Redesigning a minibinder against chloramphenicol phosphotransferase

The target is chloramphenicol phosphotransferase from Pseudomonadota: MDIIFLNGASSTGKTSIVKALQDLLEDNYLHIGIDKFLGMMPEKTNDWVGETVKDGFYWQQTQLADGTQAYRVTAGTYGKQVNDAYRQCTANLAQMGLKIIVDDIINGNEELQLWKILLKSYRVIYVGVFCDEDTLKRREKSRGDRKIGTAIEQNHRVHQNIDYDFTVNTTNISALDCATAIATKMNNVD

The starting binder is: LNYAVSDEVLEQALDNFFPDASPDMRARARRAKEVLKAQGRDKPAAVQRIAMHAYEDENGEDEDAFDDLDDEFGAGSPAFQRFFGAHQ

Every structure and binding outcome here is a computer prediction, not a measurement.

The first round changes Glu11→Asp in the binder's first helix, where the glutamate has no lasting contact with the target. When you put this in, predicted affinity rises, so the change stays. Asp11 makes no lasting contact either, and the interface offers no explanation for the gain.

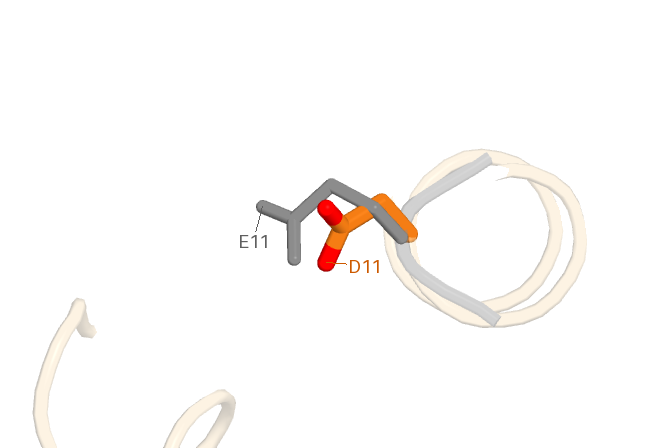
Glu11→Asp, with the old side chain gray and the new one orange; target residues, blue in these close-ups, are too distant to appear. Throughout, dashed lines are the polar contacts of just the one model drawn; the discussion ignores those that don't recur across predictions.

Next come Ala32→Leu, His53→Phe and Asp57→His. Ala32 rests on target Leu176. His53 lies against target Lys19, Ala20, Asp23 and Leu176, hydrogen bonding to Asp23 and the Lys19 backbone. Asp57 sits on target Ser174 and Ala175 and bonds to the Leu176 backbone. In simulations, this variant binds far less favorably than the best design so far. No reliable pose emerges. Lost hydrogen bonds and crowding are both plausible causes, but no single change can be blamed.

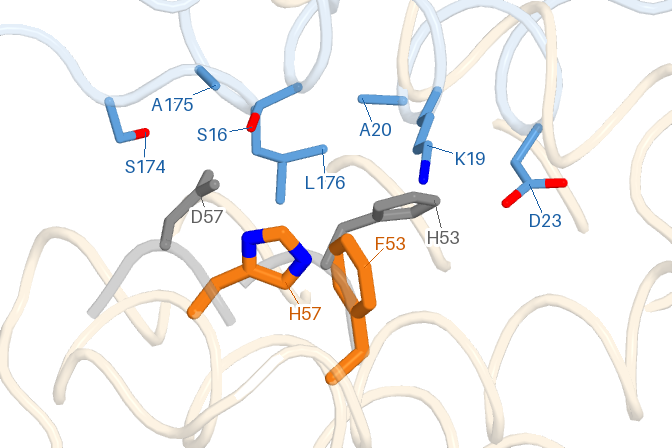
His53→Phe and Asp57→His on the earlier pose, near target Lys19, Asp23, Ala175 and Leu176.

Met52→Leu alters a residue in the binder's third helix that has no steady hold on the target. Predicted affinity stands below that of the best design so far. Leu52 also stays clear, and binder Asp57 even gains a hydrogen bond to target Ser174, so the contacts don't account for the drop.

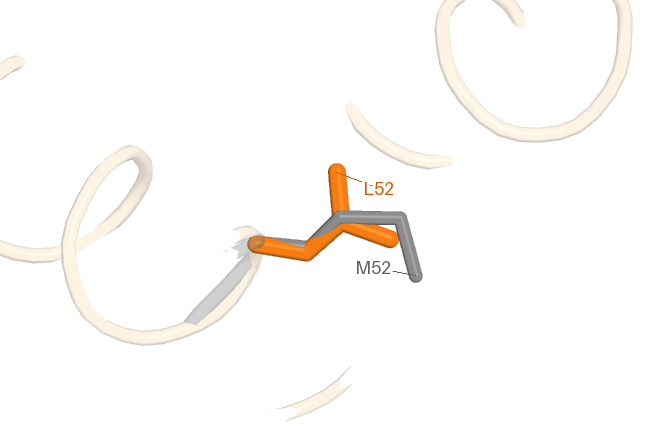
Met52→Leu, with no target residue in range.

Arg28→Ala removes a second-helix side chain that hydrogen bonds to target Ser174 and leans on it and Asp177. The change is likely neutral for binding, and is not adopted here. Ala28 only grazes target Ser174, Leu176 and Asp177, while binder Gln39 gains a hydrogen bond to the backbone of target Leu24. The arginine's contacts appear dispensable.

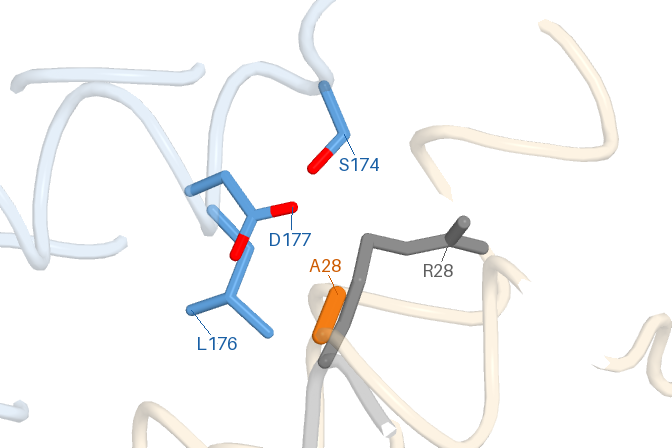
Arg28→Ala beside target Ser174, Leu176 and Asp177.

The next round combines Arg28→Ala with Glu34→Ala and Glu56→Arg. Arg28 still meets target Ser174 and Asp177, while neither glutamate has a steady contact. What the trio is predicted to do to binding is strengthen it, and all three carry forward. Ala28 again skims the surface, Ala34 stays away, and Arg56 brushes target Ser16 and Lys19. Since Arg28→Ala alone was neutral, the gain probably involves one or both of the others, perhaps by reducing negative charge near the target's acidic residues.

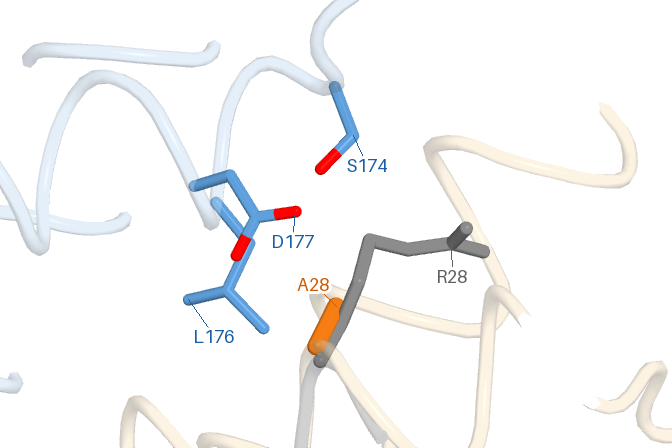
Arg28→Ala, shown with target Ser174, Leu176 and Asp177.

Asp57→Gln changes the third-helix residue that sits on target Ser174 and Ala175 and hydrogen bonds to the backbone of Ala175 and Leu176. With glutamine there, predicted affinity falls sharply. Gln57 keeps its hold on Ala175 but loses Ser174 and the Leu176 bond. A short carboxylate is well suited to the exposed backbone NH groups at the start of a helix, and the longer, neutral amide probably caps this target helix poorly.

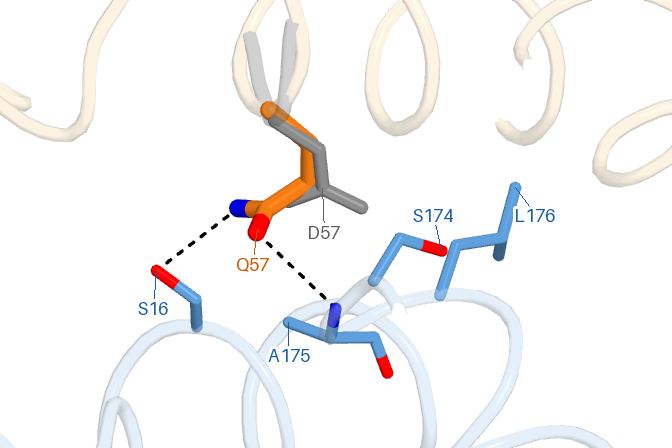
Asp57→Gln near target Ser174, Ala175 and Leu176.

Now take Ala28→Ile, Leu36→Gln and Arg56→Phe together. Ala28 and Arg56 touch the target only lightly, whereas Leu36 packs against target Leu24. The modelled variant binds much less favorably than the best design so far and has no dependable pose. A polar glutamine against Leu24 is a reasonable suspect, though either of the other changes could contribute.

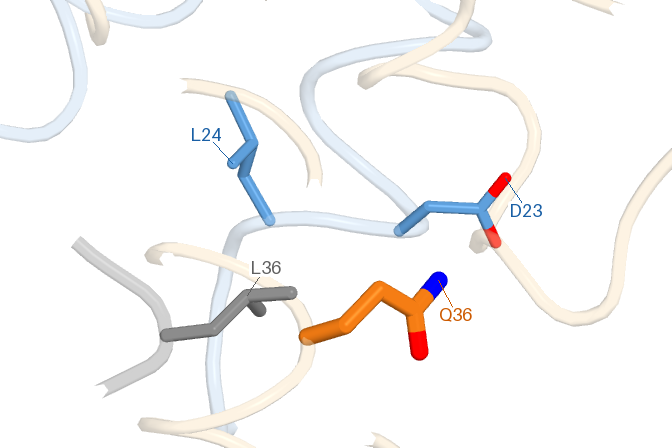
Leu36→Gln on the earlier pose, beside target Asp23 and Leu24.

Gln39→Phe replaces a second-helix residue in light contact with target Leu24, Leu25 and Glu26. Predicted affinity lands far below that of the best design so far. The model cannot place the binder with confidence. My inference is that this edge, with its exposed backbone and glutamate, suits a flexible polar group better than a bulky ring.

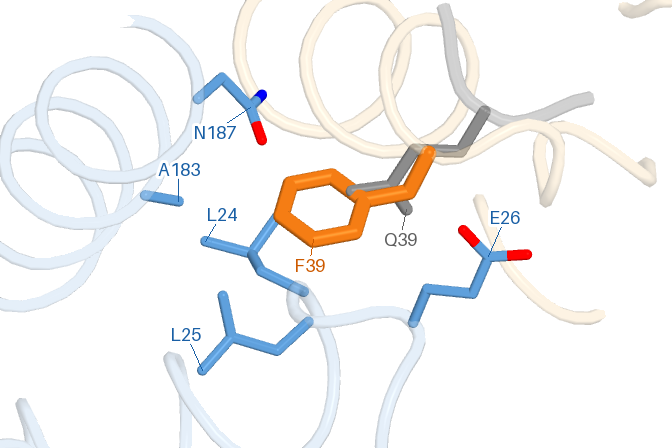
Gln39→Phe on the earlier pose, near target Leu24, Leu25, Glu26 and Ala183.

Glu61→Leu falls in a binder loop, at a position without steady target contact. It is predicted to benefit binding, and joins the best design so far. Leu61 forms no steady contact either. Removing another negative charge might help, but the contacts don't settle the reason.

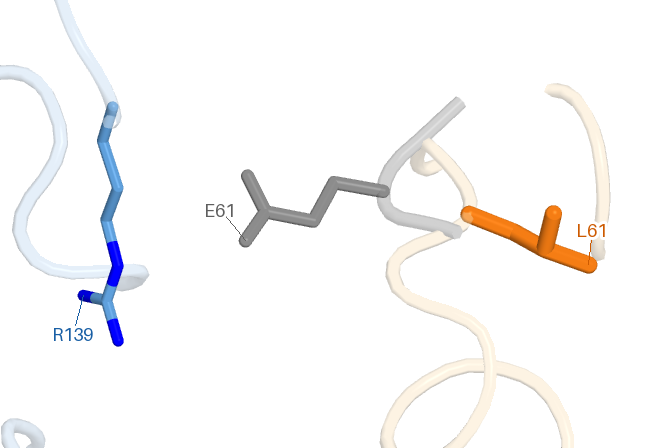
Glu61→Leu, with target Arg139 nearby.

Ala28→Leu enlarges the side chain that just reaches target Ser174, Leu176 and Asp177. Its expected effect is to weaken binding. Leu28 does pack against all of them, so more contact isn't automatically better. Arginine was tolerated, which suggests the trouble is a branched, greasy group beside polar Ser174 and Asp177 rather than size alone.

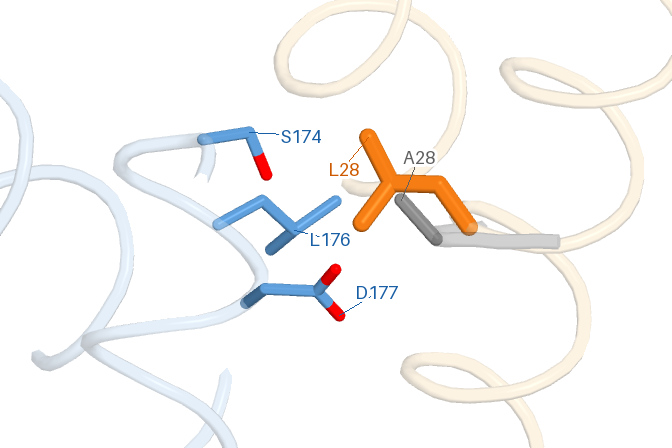
Ala28→Leu against target Ser174, Leu176 and Asp177.

Arg31→Leu, His53→Ala and Asp57→Leu arrive together. Arg31 forms a salt bridge with target Asp177, His53 nestles into the surface and bonds to target Asp23, and Asp57 grips the backbone of target Ala175 and Leu176. Put these in and predicted affinity drops steeply, leaving no trustworthy pose. None of the new side chains can make those polar bonds, which probably explains it, though their shares can't be separated.

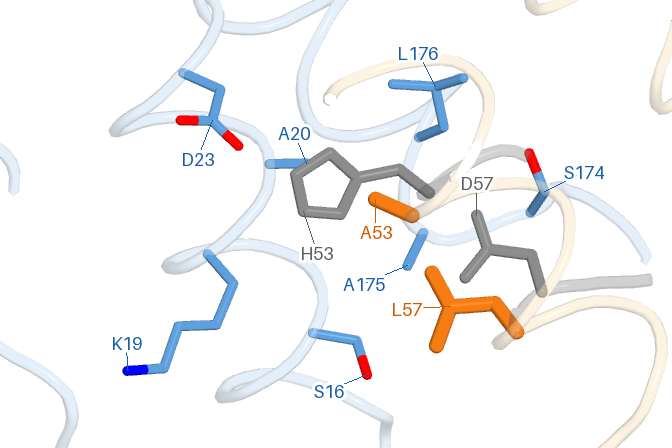
His53→Ala and Asp57→Leu on the earlier pose, near target Lys19, Asp23, Ala175 and Leu176.

Val35→Lys changes a second-helix residue that rests on target Leu24. In simulations, the variant binds far less favorably than the best design so far. No convincing pose is found, probably because a long, charged side chain is costly to bury against a hydrophobic patch.

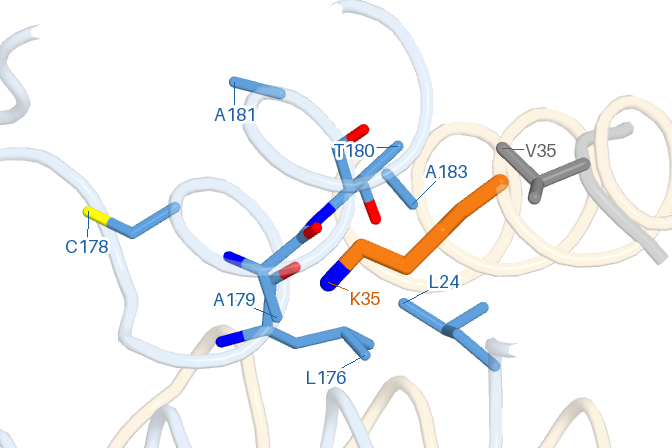
Val35→Lys on the earlier pose, near target Leu24, Leu176, Thr180 and Ala183.

Glu63→Asp shortens a fourth-helix side chain that grazes target Lys19. Predicted affinity stands about level with the best design so far, which keeps Glu63. The aspartate has the same charge and the same faint contact, so length seems to matter little here.

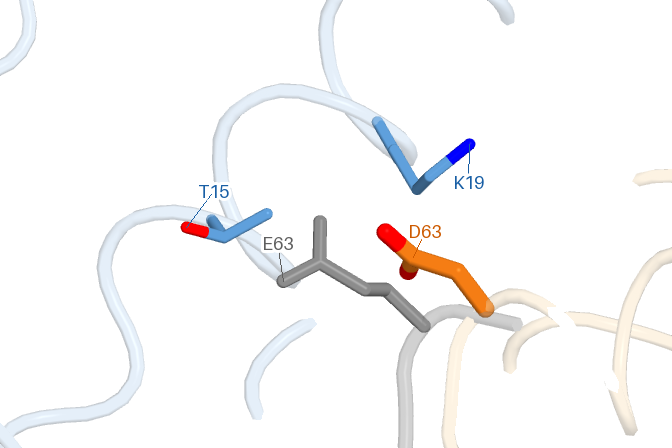
Glu63→Asp near target Thr15 and Lys19.

Arg41→Trp swaps a binder loop residue that hydrogen bonds to the backbone of target Asp23, Leu24 and Leu25 and lies against Glu26. The change is likely detrimental to binding, by the model's prediction. Trp41 keeps only the Glu26 contact. Binder Gln39 gains a bond to the Glu26 backbone, but binder Ile50 and Arg56 let go of target Leu176 and Ser16, respectively. An indole presumably can't match arginine's fan of hydrogen bond donors toward the carbonyls at this helix end.

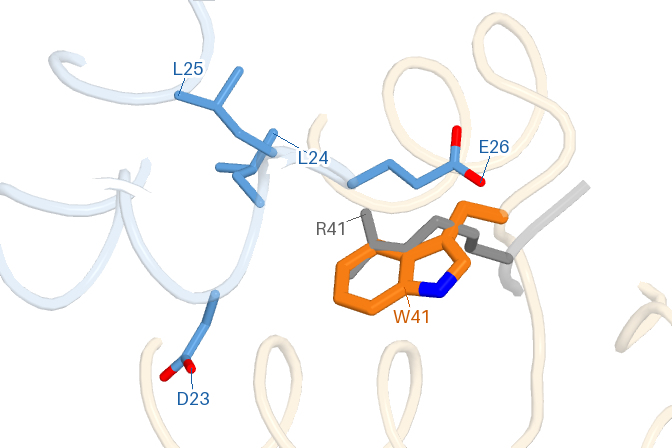
Arg41→Trp beside target Asp23, Leu24, Leu25 and Glu26.

Ala32→Val adds bulk where the binder's second helix meets target Leu176. What it does to predicted binding is weaken it greatly. Val32 still touches Leu176, but binder Val35 loses target Leu24, and binder Gln39 loses both its Leu24 backbone bond and its Glu26 contact. The branched side chain seems to wedge the helix away.

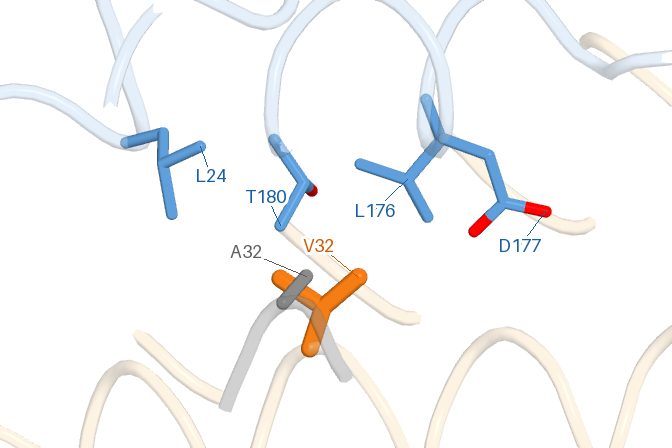
Ala32→Val among target Leu24, Leu176, Asp177 and Thr180.

Val35→Leu, Arg41→Glu and Arg56→Leu replace, respectively, the packing against target Leu24, the bonds to the target's Asp23–Leu25 backbone and a contact with target Ser16. When you put all three in, predicted affinity falls a long way. The pose shifts, none of the new residues holds a steady contact, and binder Gln39 leaves target Glu26. Glutamate can't donate bonds to those carbonyls and may repel Glu26, but its role isn't isolated.

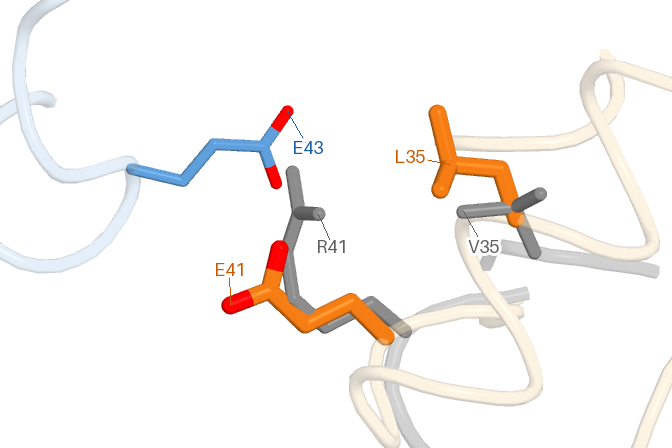
Arg41→Glu and Val35→Leu, with the old binder overlaid on the new pose and target Glu43 drawn.

The best design overall carries Glu11→Asp, Arg28→Ala, Glu34→Ala, Glu56→Arg and Glu61→Leu, and is predicted to bind far better than the start. Its sequence is: LNYAVSDEVLDQALDNFFPDASPDMRAAARRAKAVLKAQGRDKPAAVQRIAMHAYRDENGLDEDAFDDLDDEFGAGSPAFQRFFGAHQ

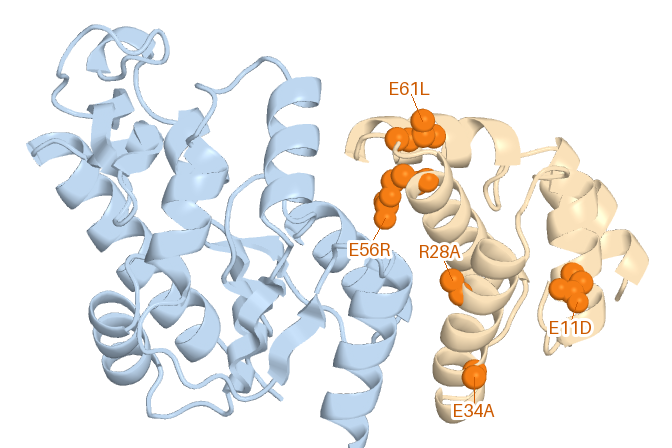
The final complex, with the target pale blue, the binder pale orange and the changed side chains as orange spheres.

The predictions favor a snug hydrophobic center on target Leu24 and Leu176, supplied by binder Ala32, Val35, Leu36 and Ile50. Position 32 should stay tiny and position 35 nonpolar. Around that center, they favor polar anchors: binder Asp57 on the backbone of target Ala175 and Leu176, and binder Arg41 and Gln39 on the backbone around target Leu24. The best design also keeps binder Arg31 paired with target Asp177, and binder Arg49 and His53 with target Asp23, though none of these was tested alone.

The predicted gains come from the periphery, mostly in rounds that remove glutamates, and for reasons the contacts leave uncertain. What the predictions advise against is extra bulk at binder position 32, leucine at 28, charge at 35, aromatic rings at 39 or 41, and giving up the aspartate at 57.